# Substitutions in a nanobody against the toxin ParE1/3/4

The target was ParE1/3/4, a toxin from a bacterial toxin–antitoxin family. The site was a largely helical surface, where alanines, valines and leucines formed a hydrophobic patch bordered by charged side chains.

Target sequence: MSVRGKRVVLRREAVRSIDDAVDHYLQEAGAAVALKFVAALEEAWRHLRDFPSTGALRYGAELTIPGLRFWPLNKFPYLVFYIEREDEVDVLLVLHGSRDIPASLQADA

Starting nanobody (VHH): QVQLQESGGGLVQAGGSLRLSCAASGRGSKPYVVGWFRQAPGKEREFVAAIYLKEGSTNYADSVKGRFTISRDNAKNTVYLQMNSLKPEDTAVYYCAALQKPKSYIWYLYWGQGTQVTVSS

A model of the two together, with the target as the first chain:
């Protein structure tokens, strides 16, 4: 039986991390890459709305954040970190895969 | 909210030219970037060209470089895509997209409804 979608909600820190990434691409890679990055985010939101349980669980136990999952952006080195809640998909951060993931998640949590 | 309206699509023979327009209207912040994407039946939507409105710098997909030119008319809030030396492979629905950051929202892509471009052999 197919699962109906859950609303995707971004925490303030997720919004800030996205803003930083778009600013980075506008400055360092150009307008085309920034457009593509935001298009990839929209694709990820649609996927997580419909299939929130498909993200990987790698960091949750290590960081003592129950239910923490991540989903990679298509063609970008960024990961969407989120928790599936009862009524929503709770997006905590969007981080470049080269960042210190544990440190970034603990500082925000 | 910004509203985007594409125009200028149509049927043209290979080697021909078309100019697409993307007119922006409505309330809200001025876009940072305006670009064009295209989608042929059964294929993924692909990037074509973009212009950074603050600086006027432009970017193109490799498949259209040297044939397509993106430009703007700030007085009309309109971005153009001049498409020259058209090939059958350019046949697609062309979508205008605007990257904007409203005061109380995160970055959004706003999309037009699309305009059909058909290039016959």

All structures and outcomes here were computed, and none came from an assay. Residues were numbered sequentially along each chain, not by an antibody scheme. Each nanobody mutant was made from, and compared with, the best design so far, called the incumbent.

## Leu99→Val/Lys101→Arg

This CDR3 pair ranked worse. Val99 still touched target Leu35 and Val38 but no longer reached Ala34, while Arg101 preserved the salt bridge to target Asp19. Binder Leu109 also lost its packing against target Glu42. Shortening residue 99 was a plausible cause, though it was not isolated.

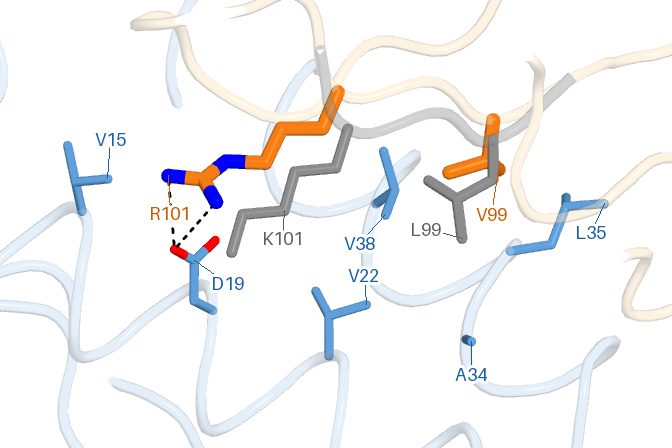
Leu99→Val/Lys101→Arg near target Asp19, Ala34, Leu35 and Val38, with old side chains gray, new ones orange and target residues blue. In every panel, a dashed line is a polar contact in that particular model; the text follows the consensus of the predictions, so the two can differ.

## Val33→Phe/Leu99→Tyr

Aromatic rings in CDR1 and CDR3 brought a large predicted loss. Binder Val33 and Leu99 had both rested on target Leu35, so two rings may have overcrowded that spot. The mutant could not be placed reliably, leaving its contacts unknown.

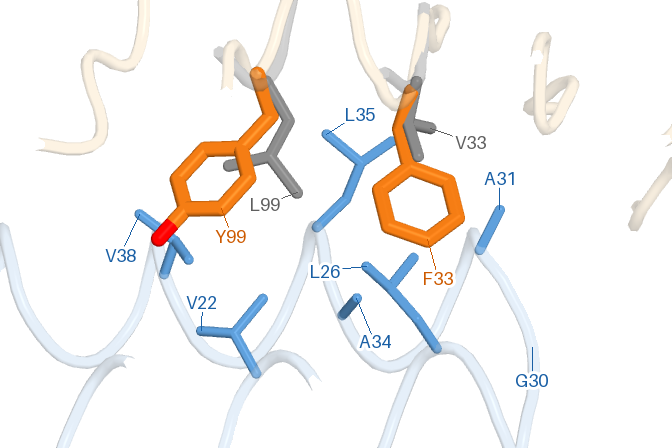
Val33→Phe/Leu99→Tyr laid onto the incumbent's pose, near target Ala31, Ala34, Leu35 and Val38.

## Leu109→Ile

This CDR3 substitution left predicted binding about level and was not kept. Like leucine, its isomer lay against target Leu35, Val38, Ala39 and Glu42. A new backbone hydrogen bond to that glutamate and a salt bridge from binder Glu44 to target Lys75 brought no evident benefit.

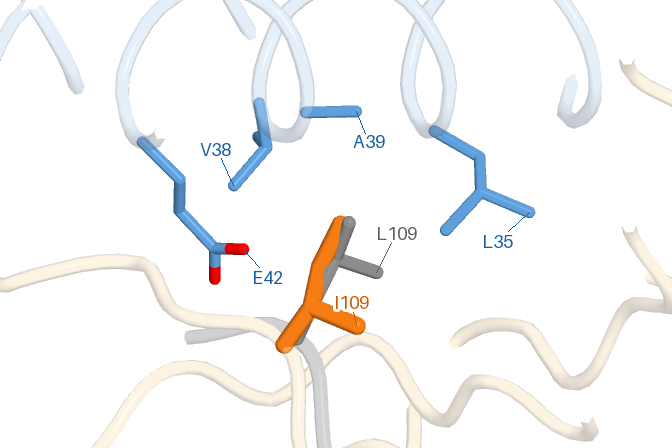
Leu109→Ile beside target Leu35, Val38, Ala39 and Glu42.

## Leu99→Gly

Without this CDR3 side chain, the nanobody was far less likely to bind, by the model. Leucine had covered target Ala34, Leu35 and Val38, whereas glycine yielded no dependable pose. Lost hydrophobic packing, perhaps with a looser loop, was the likely reason.

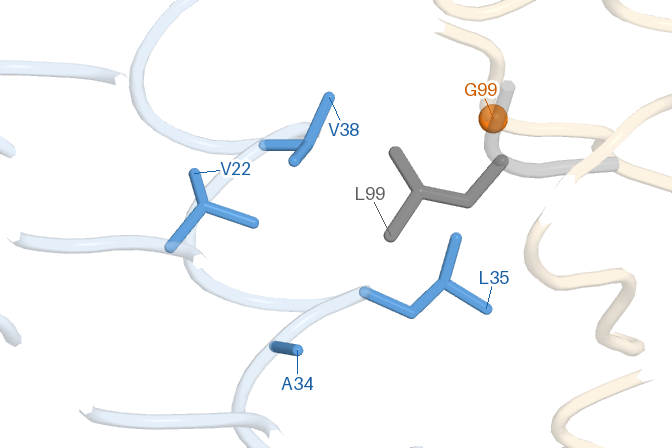
Leu99→Gly with target Val22, Ala34, Leu35 and Val38.

## Tyr52→Asp

This CDR2 mutant ranked better and became the incumbent. Aspartate touched target Ala31 as tyrosine had, so that contact did not require a ring. Binder Asn59 gained a hydrogen bond to target Lys36, suggesting that the smaller residue let CDR2 settle more favorably.

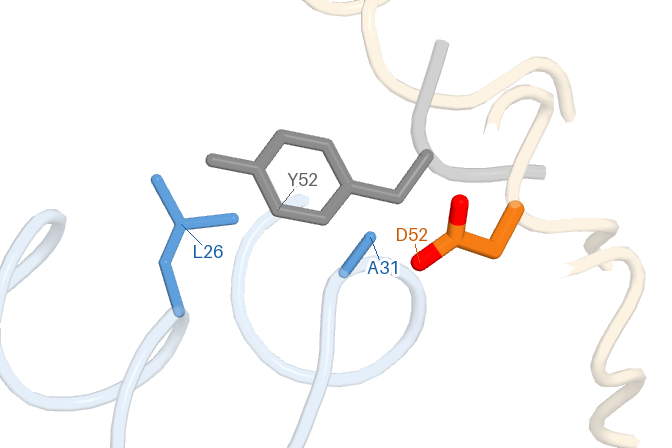
Tyr52→Asp near target Leu26 and Ala31.

## Tyr105→Arg

Arginine at this CDR3 position made no appreciable difference to the ranking. Both side chains only grazed target Asp19, and the added positive charge formed no salt bridge.

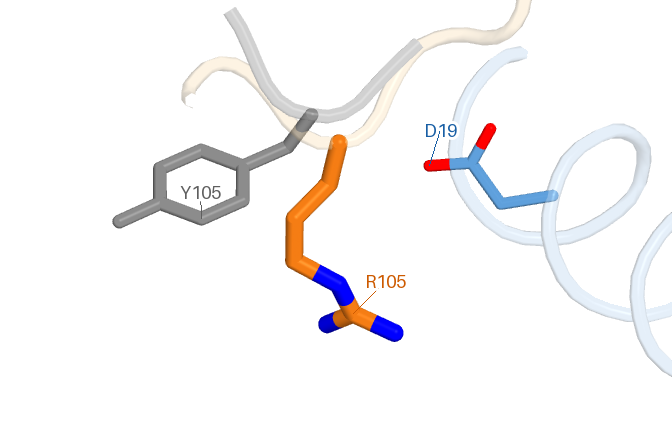
Tyr105→Arg near target Asp19.

## Tyr105→Ile

Predicted binding was about the same with isoleucine. It brushed target Val15 as well as Asp19, probably too lightly to bury much hydrophobic surface.

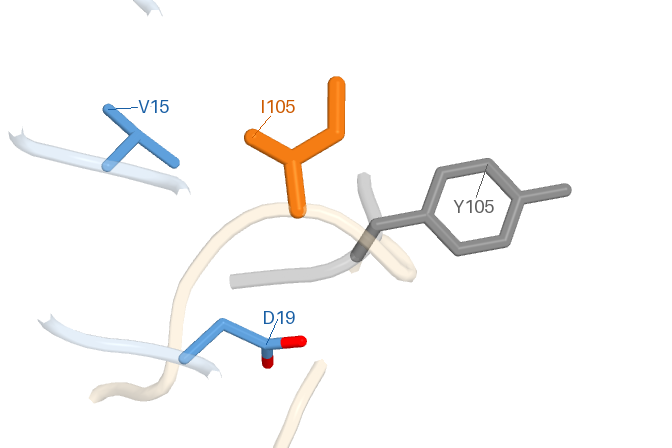
Tyr105→Ile with target Val15 and Asp19.

## Tyr105→His

The histidine mutant ranked alongside the incumbent, so Tyr105 stayed. Contact with target Asp19 remained marginal, and binder Asn59 lost its hydrogen bond to target Lys36 at no apparent cost.

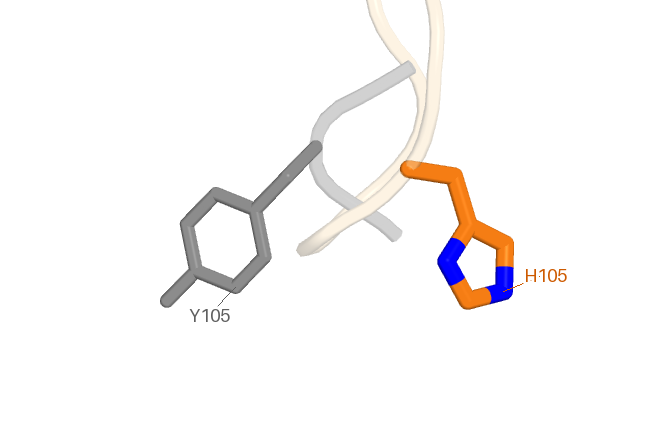
Tyr105→His, with the old binder laid onto the new pose and no target residue close enough to draw.

## Asp52→Leu/Leu99→Phe

Predicted binding was far weaker with this CDR2 and CDR3 pair. Leu52 still met target Ala31, and Phe99 added target Val22 to leucine's contacts. However, binder Phe47 came away from target Leu35, and binder Asn59 lost its bond to target Lys36. The ring may have wedged the surfaces apart, though either substitution could have contributed.

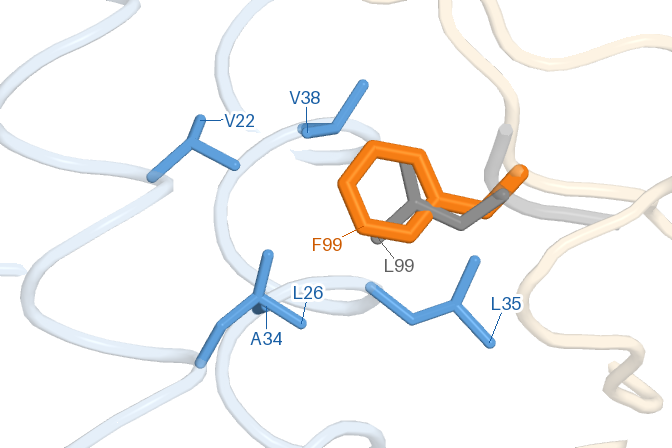
Leu99→Phe among target Val22, Ala34, Leu35 and Val38.

## Ala97→Gly/Leu99→Phe

This CDR3 pair ranked far worse. Gly97 gave up alanine's faint contact with target Leu35. Phe99 again reached target Val22 while binder Phe47 lost target Leu35, and binder Trp107 lost a hydrogen bond to target Asp23. The repeated pattern suggested excess bulk at 99, although phenylalanine was never tried alone.

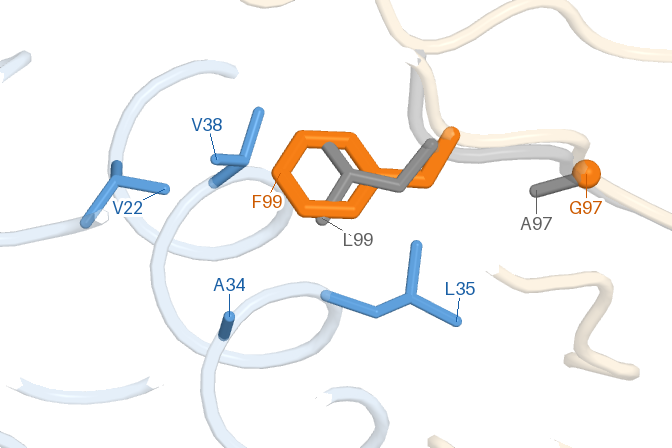
Ala97→Gly/Leu99→Phe near target Val22, Ala34, Leu35 and Val38.

## Val33→Ala

Trimming this CDR1 residue gave a predicted gain, and Ala33 joined Asp52 in the incumbent. Alanine kept valine's contacts with target Ala31 and Leu35, and binder Asp52 gained a hydrogen bond to the backbone of target Ala31. A closer fit may have outweighed the contacts lost elsewhere. These included binder Phe47 with target Leu35, so that contact appeared dispensable.

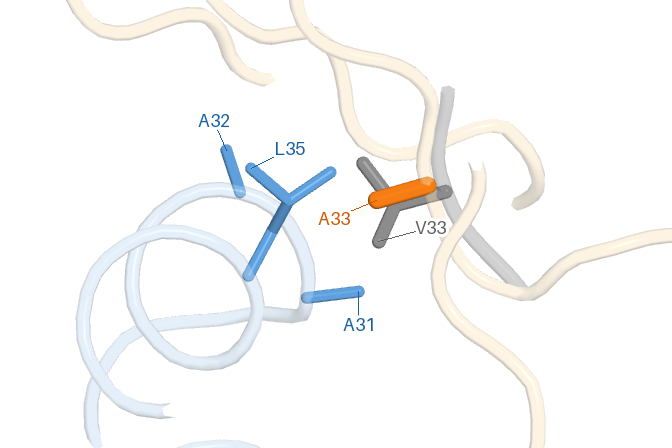
Val33→Ala beside target Ala31, Ala32 and Leu35.

## Ala50→Leu

Enlarging this CDR2 residue was expected to reduce affinity sharply. Leucine reached target Leu35 in addition to Ala32, but binder Ala33 lost its packing and binder Asp52 its bond to the target backbone. The extra bulk probably held these neighbors off the helix.

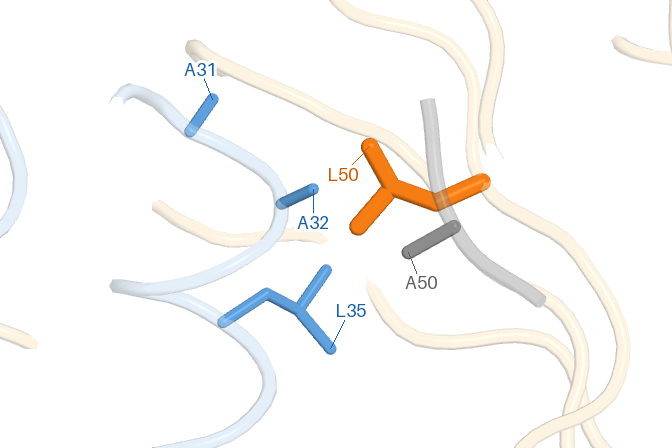
Ala50→Leu against target Ala31, Ala32 and Leu35.

## Asn59→Tyr/Leu109→Gly

The model rated this CDR2 and CDR3 mutant less likely to bind. Tyr59 traded a hydrogen bond to target Lys36 for packing against target Ala32. Gly109 only skimmed target Val38 and Glu42, where leucine had made broad contact. Either change could have been responsible.

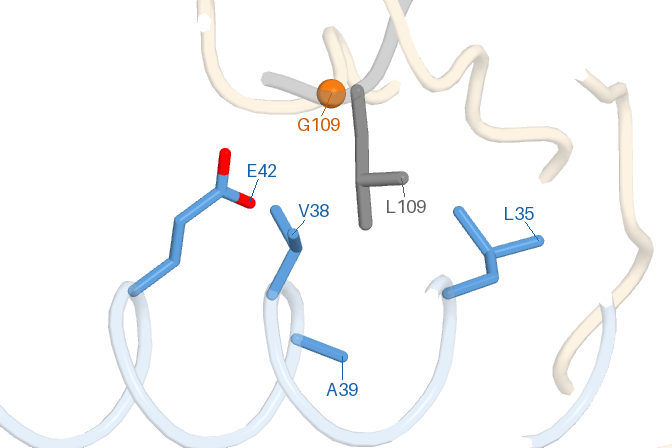
Leu109→Gly with target Leu35, Val38, Ala39 and Glu42.

## Lys101→Gly/Tyr108→Arg

Predicted binding was stronger, and both CDR3 substitutions were carried forward. Gly101 gave up the salt bridge to target Asp19, while binder Tyr32 gained contact with target Leu26. Arg108, like tyrosine, only grazed target Val38 and Glu42. Attraction to that glutamate may have helped, but the contacts did not clearly explain the gain.

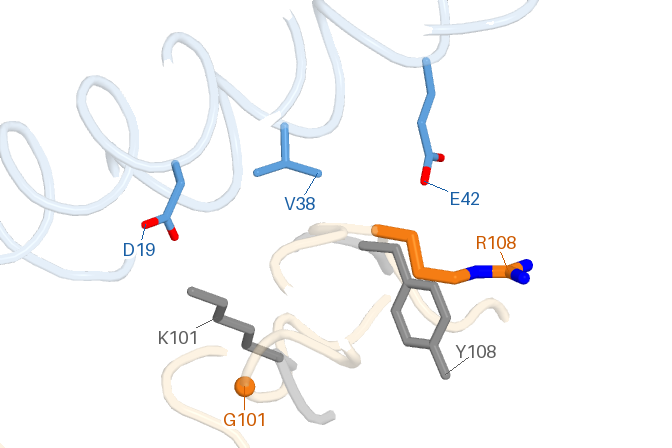
Lys101→Gly/Tyr108→Arg near target Asp19, Val38 and Glu42.

## Tyr105→Asp/Trp107→Ser

Replacing these CDR3 aromatics produced a large predicted loss. Trp107 had hydrogen-bonded to target Asp19 and lain across it, Val22 and Leu26. In a shifted pose, Ser107 bonded to target Glu42 instead, and Asp105 brushed target Leu10. Given the earlier tolerance at 105, losing tryptophan seemed the likelier cause, though the new negative charge may have mattered too.

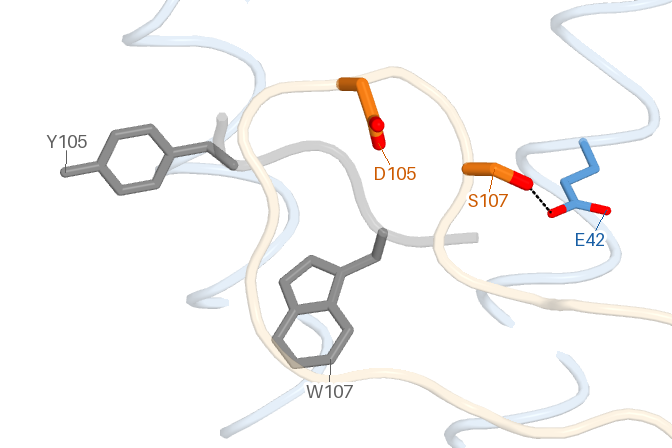
Tyr105→Asp/Trp107→Ser near target Glu42, with the old binder laid onto the new pose.

## Gly101→Lys

Restoring lysine left the ranking essentially unchanged, so Gly101 stayed. The salt bridge to target Asp19 returned, while binder Tyr32 and Leu109 lost target Leu26 and Leu35, respectively. Because this mutant retained Arg108, it pointed to Tyr108→Arg as the main source of the earlier predicted gain.

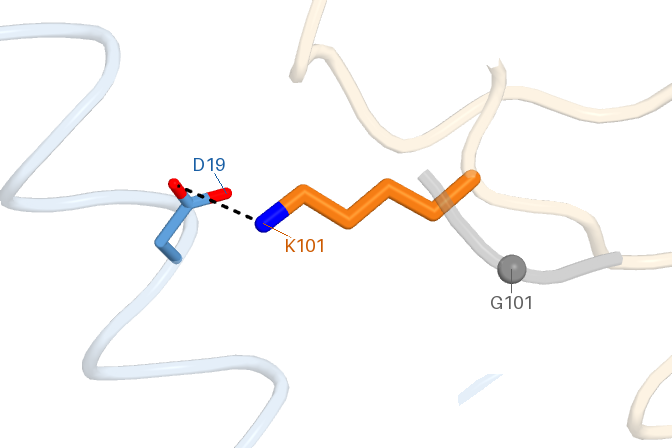
Gly101→Lys beside target Asp19.

## Tyr105→Arg, revisited

On the updated incumbent, arginine was again predicted to be neutral and was not adopted. Tyrosine had lightly touched target Val15 and Asp19, and arginine brushed only the valine.

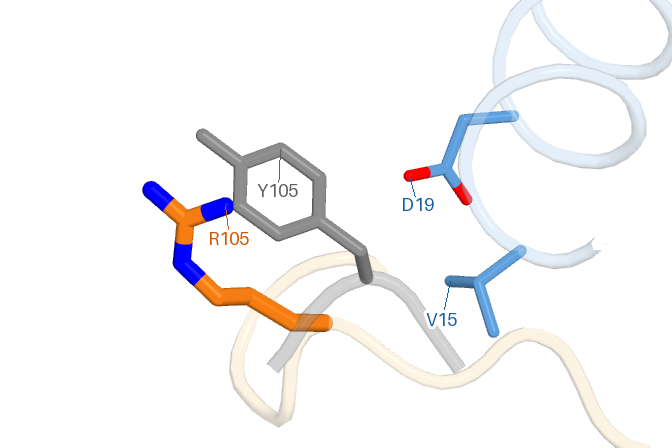
Tyr105→Arg with target Val15 and Asp19.

## Asn59→Gln/Tyr105→Gln

Glutamines in CDR2 and CDR3 ranked about level with the incumbent, which was retained. Gln59 kept the hydrogen bond to target Lys36 and added packing against target Ala32, Val33 and Lys36, while Gln105 stayed peripheral. Extra contacts did not translate into stronger predicted binding.

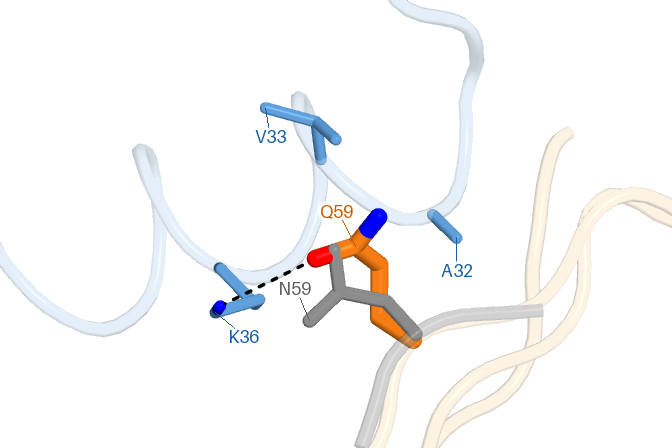
Asn59→Gln beside target Ala32, Val33 and Lys36.

## Val33→Ala/Tyr52→Asp/Lys101→Gly/Tyr108→Arg

The best design carried these four substitutions. It ranked far better than the start, and its interface was predicted with confidence.

Final sequence: QVQLQESGGGLVQAGGSLRLSCAASGRGSKPYAVGWFRQAPGKEREFVAAIDLKEGSTNYADSVKGRFTISRDNAKNTVYLQMNSLKPEDTAVYYCAALQGPKSYIWRLYWGQGTQVTVSS

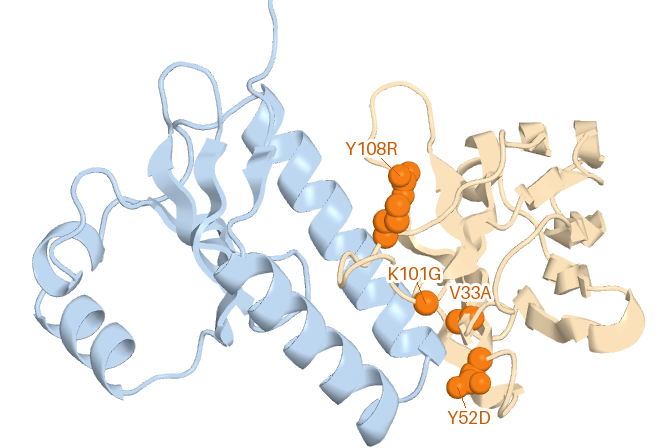
The whole final complex, with the target pale blue, the binder pale orange and side chains that differ from the start as orange spheres.

## What the predictions favored

The predictions favored a hydrophobic CDR3 surface: Leu99 over target Ala34, Leu35 and Val38, leucine or isoleucine at 109 alongside it, and Trp107 across target Asp19, Val22 and Leu26. Binder Phe37, Phe47, Ile106 and Trp111 also made contacts but were never varied.

Facing target Ala31 and Ala32, small binder residues fared best: alanine at 33 and 50, and aspartate at 52, which could hydrogen-bond to the target backbone. Arginine appeared preferable at binder position 108, near target Glu42. The binder tolerated asparagine or glutamine at 59, glycine or lysine at 101, and varied side chains at 105.

The clearest changes to avoid in the binder were glycine at 99 and leucine's bulk at 50. Aromatics at 33 or 99, valine at 99, and loss of the large side chains at 107 or 109 also accompanied predicted losses, though only in paired substitutions.